The target was the sulfur reduction protein DsrE, with the sequence: MQTVDFVATLFDGTSNPNKITVAFTMALNALKKGHSAMVLLMVEAVELGKPAMLDPIDIGKPFSPAAELLEQFLAAGGRIGICGSCMIHNGFTAEEMVPGYEIITAPDVIDLLMAAKGSLQIT

The starting nanobody had the sequence: EVQLVESGGGLVQPGRSLTLSCAASGFDFRGASMGWYRQAPGKQRELVAAISSRATLYADSVKGRFTISRDNAKNSIYLQMNSLRPEDTALYYCAAGLGKGQSFSYWGQGTQVTVSS

All structures and binding outcomes described here were predicted by computation, and none was measured.

The first design carried p.Ser52Met in CDR2 (numbered sequentially along the chain) and was predicted to bind far more weakly than its parent, the starting nanobody. Ser52 had rested against Ala75 on a target helix, whereas the methionine variant could not be placed reliably on the target. The longer side chain probably lacked room, and serine was retained.

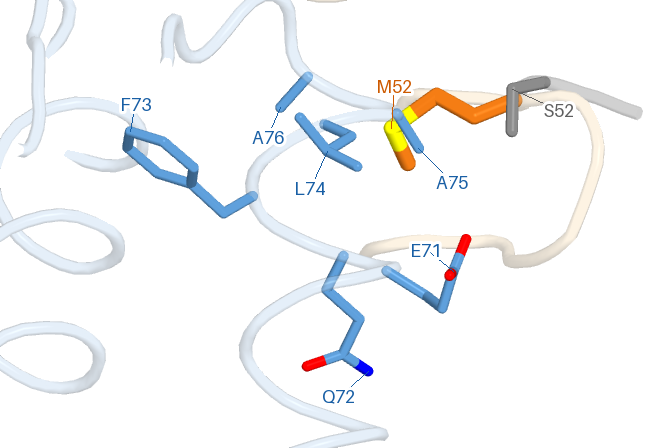
The p.Ser52Met variant laid onto the parent's pose, with the old side chain in gray, the new one in orange and target residues Glu71 to Ala76 in blue. These views use one predicted model apiece and draw its polar contacts as dashes; some don't hold up in repeat predictions, and the text doesn't count them.

Also in CDR2, p.Thr56Lys left predicted affinity essentially unchanged. Threonine and lysine each only grazed target Gln72, so the added length and charge apparently had little to act on. The mutation was not kept.

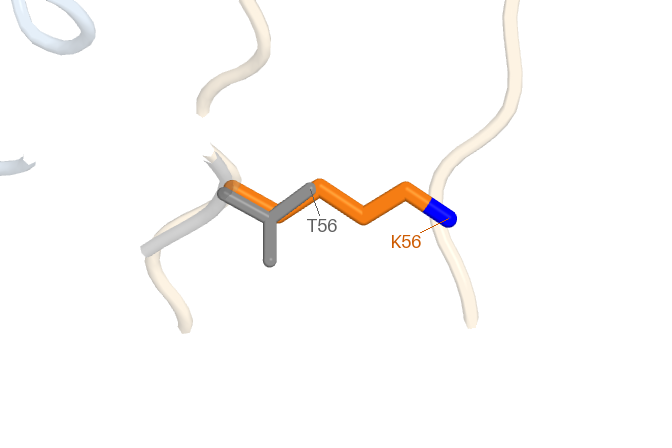
Close-up of p.Thr56Lys, with no target residue near enough to be drawn.

The neighbouring mutation p.Ala55Tyr was expected to hurt binding greatly. Alanine had touched target Glu71; tyrosine hydrogen-bonded to that residue's backbone and spread over Glu71, Gln72 and Ala75. The binder shifted, gaining framework contacts through Tyr37 and Leu47, but its Ser33 and Ser52 came away from target Ala75 and its Ala50 from target Ala76. The ring seemed to make its contacts at the expense of the close fit of these small residues, and the design was set aside.

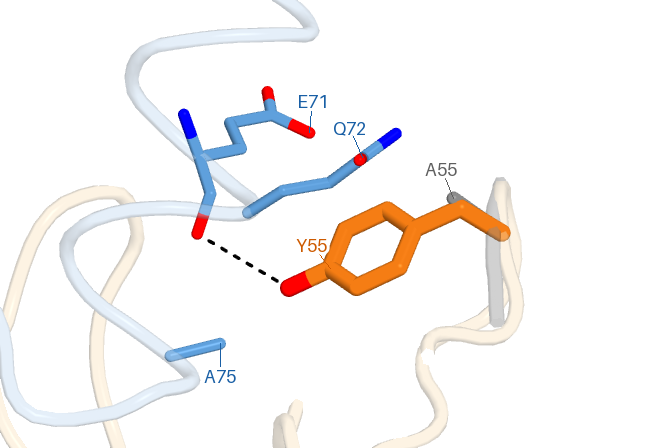
The p.Ala55Tyr site with target Glu71, Gln72 and Ala75, the parent laid onto the new pose.

With p.Leu57Val in CDR2, predicted affinity was far higher. Leucine had lain against target Leu28, Lys32 and Gln72, while valine reached only the latter two. A shorter, β-branched side chain may have fitted more easily against the target helices while still supplying a nonpolar surface. This design became the parent.

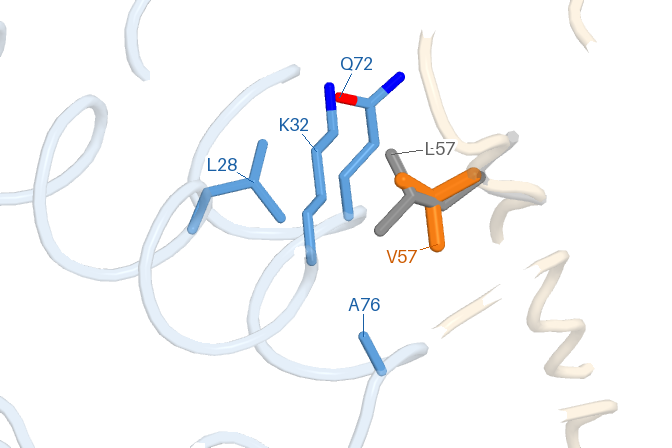
Close-up of p.Leu57Val with target Leu28, Lys32, Gln72 and Ala76.

In CDR3, p.Ser103Trp lowered predicted affinity. Serine had made glancing contact with target Gln2, Gly77 and Arg79, and tryptophan instead lay against Leu31, His35, Ser36 and Gly77. Elsewhere, binder Ala55 lost its contact with target Gln72, and binder Lys63 moved away from the like-charged target Lys32. Accommodating the large indole may have disturbed the rest of the interface, and the parent was kept.

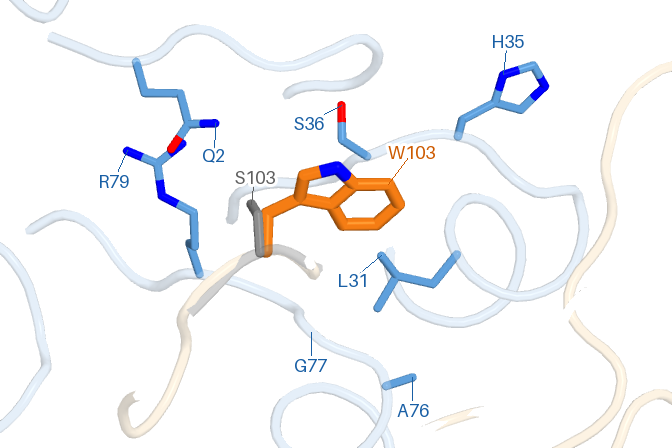
The p.Ser103Trp site among target Gln2, Leu31, His35, Ser36, Ala76, Gly77 and Arg79.

A design with p.Ser103Asp was predicted to bind about as tightly as the parent. Aspartate came into fuller contact with target Arg79 than serine had, though without a salt bridge, and binder Lys63 again drew away from target Lys32. Any attraction to the arginine may have been offset by the cost of partly desolvating a carboxylate. Serine stayed.

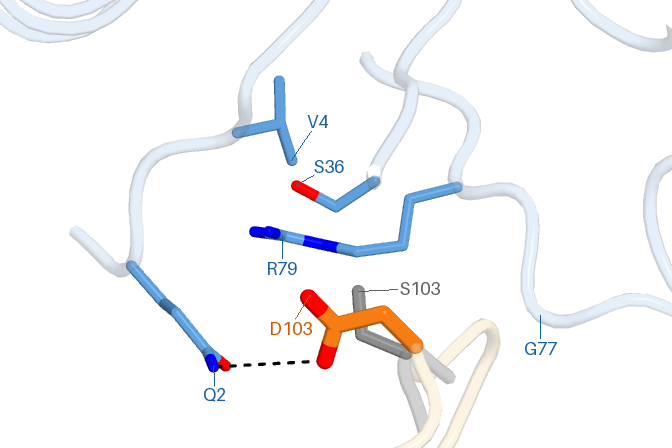
Close-up of p.Ser103Asp with target Gln2, Val4, Ser36, Gly77 and Arg79.

Predicted affinity was much lower after p.Ser33Tyr in CDR1. Serine had sat against target Ala75, and tyrosine extended this contact to Leu74. Binder Tyr37 gained a hydrogen bond to the backbone of target Ala76, which binder Val57 now also touched, but binder Leu47 lost its packing against target Lys32. As at position 55, an aromatic ring beside this helix appeared to change how the binder was seated, and it was not adopted.

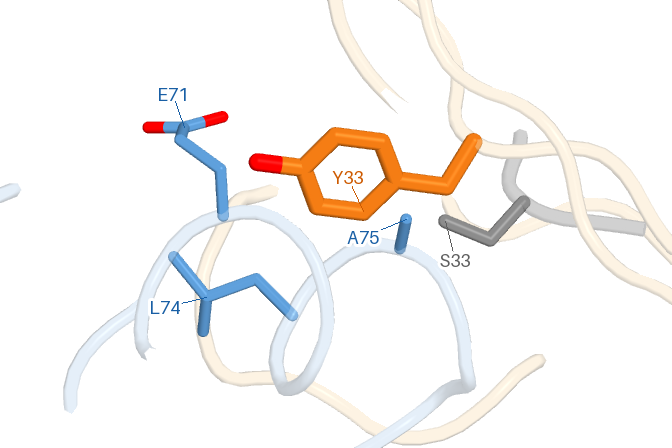
The p.Ser33Tyr site beside target Glu71, Leu74 and Ala75.

The CDR3 mutation p.Gly97Ala was expected to help binding. Neither residue had a consistent contact with the target, so contacts did not explain the gain. Alanine restricts the backbone more than glycine does and might have steadied the base of the loop. It joined Val57 in the new parent.

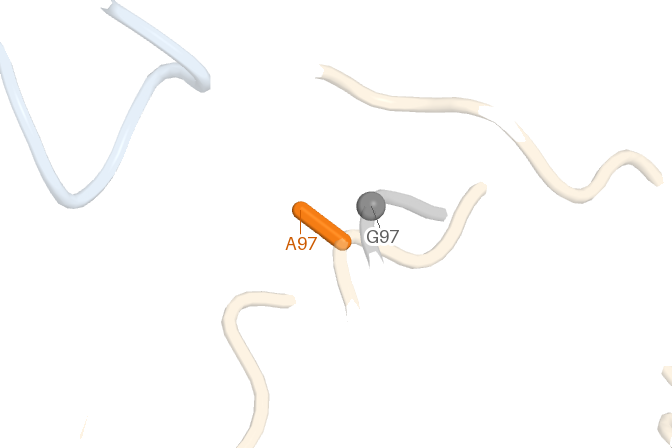
Close-up of p.Gly97Ala, with no target residue within drawing range.

Back in CDR2, p.Ser52Gly gave a design predicted to bind more weakly. Glycine scarcely reached target Ala75, which serine had contacted, and binder Leu47 no longer packed against target Lys32. Together with the methionine result, this suggested a small space that was best filled by a small side chain. The parent was unchanged.

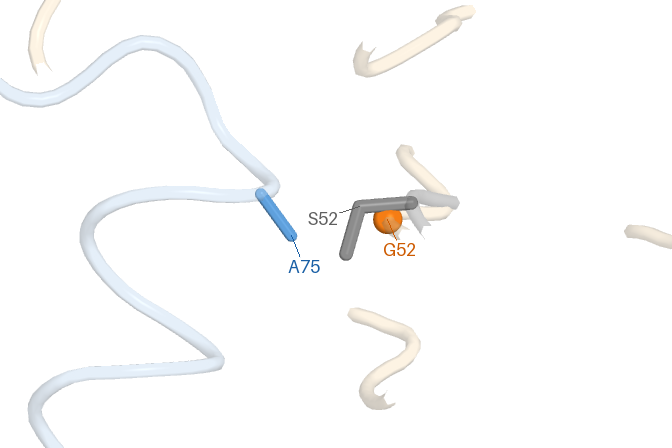
The p.Ser52Gly site opposite target Ala75.

The mutation p.Gly101Asp in CDR3 was expected to hurt binding. Glycine had skimmed target Leu74, Gly78, Arg79, Gly100 and Glu102, whereas aspartate only brushed Gln2. Target Lys32 gained a backbone hydrogen bond with binder Leu47 and a salt bridge with binder Asp60, but binder Ala55, Val57 and Lys100 lost contact with target Gln72, Lys32 and Leu74, respectively. The loop may have needed the small size or flexibility of glycine, which was retained.

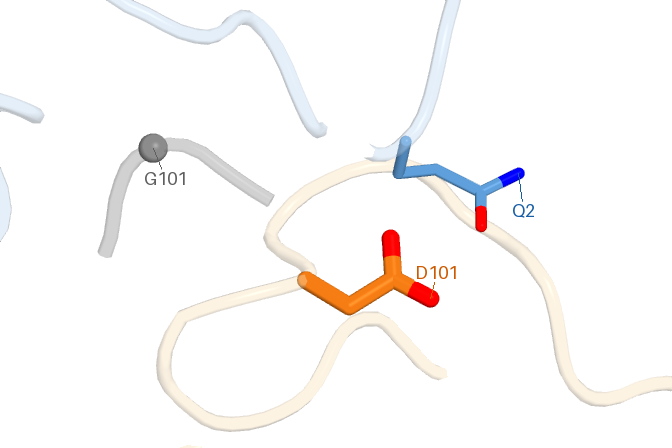
Close-up of p.Gly101Asp with target Gln2, the parent laid onto the new pose.

Exchanging basic residues in CDR2 through p.Arg54Lys made no appreciable difference to predicted affinity. Lysine still lay against target Glu71 but lacked the salt bridge that arginine had made to it, while binder Asp60 gained one with target Lys32. The ion pair at Glu71 thus seemed dispensable, although the mutation was not carried forward.

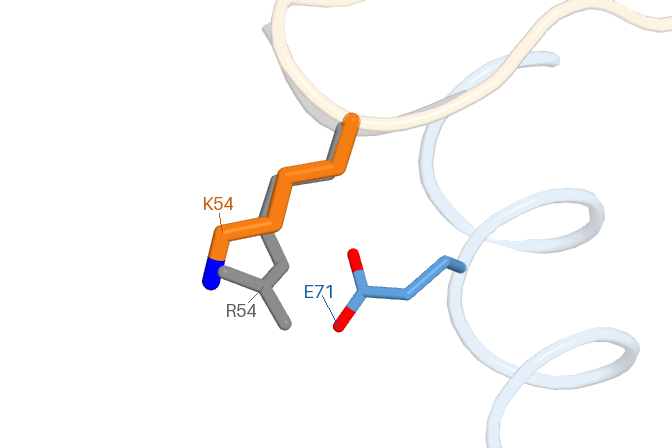
The p.Arg54Lys site beside target Glu71.

The design bearing p.Ser52Leu was predicted to bind much more weakly. Where serine had contacted target Ala75 alone, leucine touched Glu71, Gln72 and Ala75, but with the binder in a different pose. Those contacts probably reflected displacement by a side chain too large for the original arrangement, and serine was again kept.

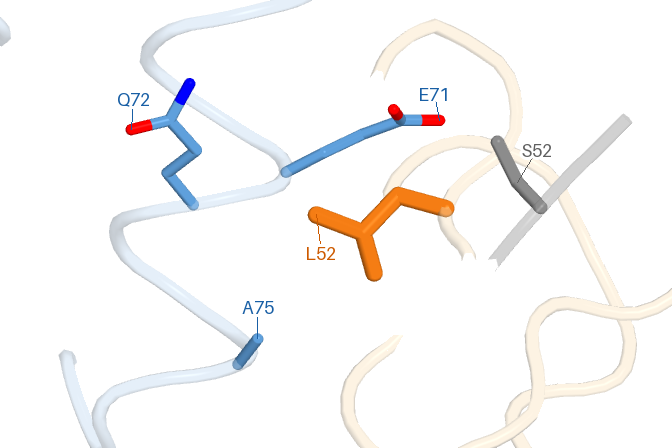
Close-up of p.Ser52Leu with target Glu71, Gln72 and Ala75, the parent laid onto the new pose.

Predicted affinity was higher with p.Lys100Ile in CDR3. Both side chains lay against target Leu74, but isoleucine offered it a wholly nonpolar partner, and the adjacent binder Gly101 now made a backbone-to-backbone hydrogen bond with that leucine. Target Lys32 gained the backbone bond to binder Leu47 and the salt bridge to binder Asp60, while losing contact with binder Val57. Because the same changes at Lys32 had accompanied p.Gly101Asp, the fit around Leu74 was the likelier source of the gain. This design became the parent.

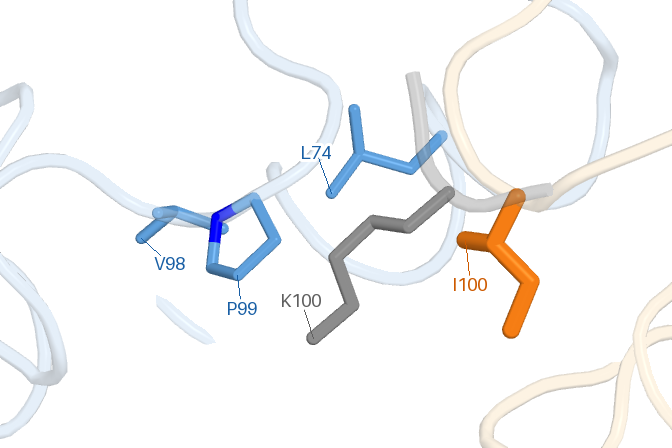
The p.Lys100Ile site with target Leu74, Val98 and Pro99.

In CDR2, p.Val57Trp was expected to hurt binding severely. Valine had rested on target Gln72, and with tryptophan no dependable binding arrangement emerged. Since leucine had also fared far worse than valine, limited room was a plausible cause. Valine remained.

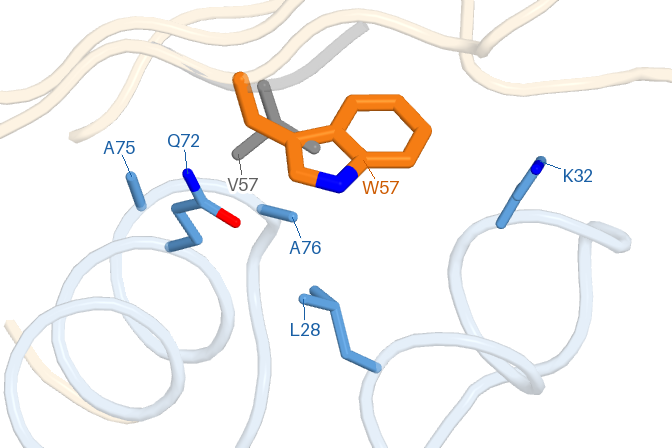
Close-up of p.Val57Trp with target Leu28, Lys32, Gln72, Ala75 and Ala76.

When p.Arg54Lys was made in the parent containing Ile100, predicted affinity stayed about level. As before, lysine preserved the packing against target Glu71 and gave up the salt bridge, this time with no new contact elsewhere. That strengthened the inference that the ion pair contributed little. Arginine was left in place.

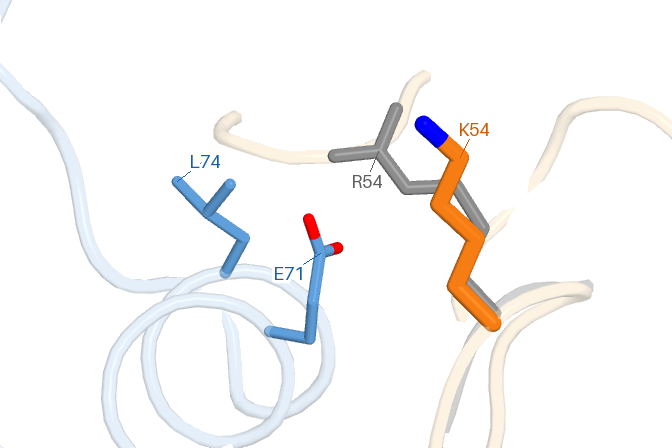
The p.Arg54Lys site with target Glu71 and Leu74.

The CDR3 mutation p.Ser103Leu was expected neither to help nor to hurt. Leucine settled against target Gln2, replacing serine's faint contacts with Gln2, Gly77 and Arg79. The position appeared to tolerate polar, acidic and aliphatic side chains smaller than tryptophan without rewarding any, and the mutation was not kept.

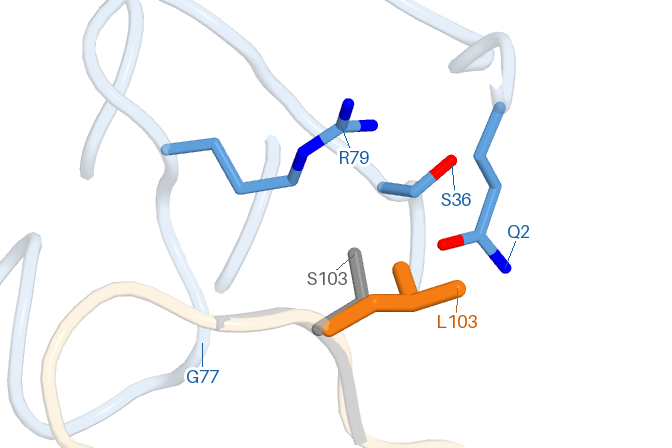
Close-up of p.Ser103Leu with target Gln2, Ser36, Gly77 and Arg79.

The best design overall combined p.Leu57Val, p.Gly97Ala and p.Lys100Ile. It had a confidently modelled interface and was predicted to bind far more tightly than the starting nanobody. Its sequence was: EVQLVESGGGLVQPGRSLTLSCAASGFDFRGASMGWYRQAPGKQRELVAAISSRATVYADSVKGRFTISRDNAKNSIYLQMNSLRPEDTALYYCAAALGIGQSFSYWGQGTQVTVSS

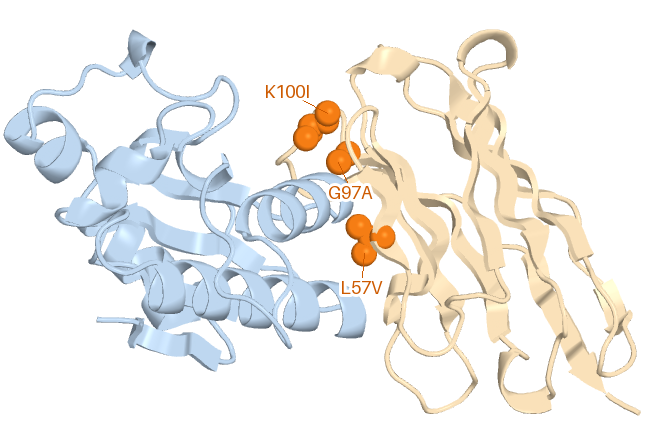
The whole final complex, with the target in pale blue, the binder in pale orange and the side chains that differ from the start as orange spheres.

Taken together, the predictions favored a binder that met the target helix from Glu71 to Ala76 with mostly small side chains, probably because Ala75 and Ala76 protrude so little that a partner must approach closely. In the best design, binder Ser33 and Ser52 lay against target Ala75, with Ser33 also hydrogen-bonded to its backbone. Binder Ala50 met target Ala76, binder Ala55 met Glu71 and Gln72, and the compact binder Val57 met Gln72. In CDR3, the predictions favored alanine at 97, nonpolar isoleucine at 100 against target Leu74, and glycine at 101, whose backbone bonded to the same residue.

Binder Phe104 covered target Ala76 and Gly77, while framework Leu47 and Asp60 held target Lys32, although no alternatives were tried at these positions or at 50. Binder positions 54, 56 and 103 accepted moderate changes without predicted benefit. The predictions disfavored bulky side chains at 33, 52, 55 and 57 most strongly, followed by glycine at 52, aspartate at 101 and tryptophan at 103. On this surface, a larger side chain that touched more of the target was generally a poor exchange for a close fit across the whole interface.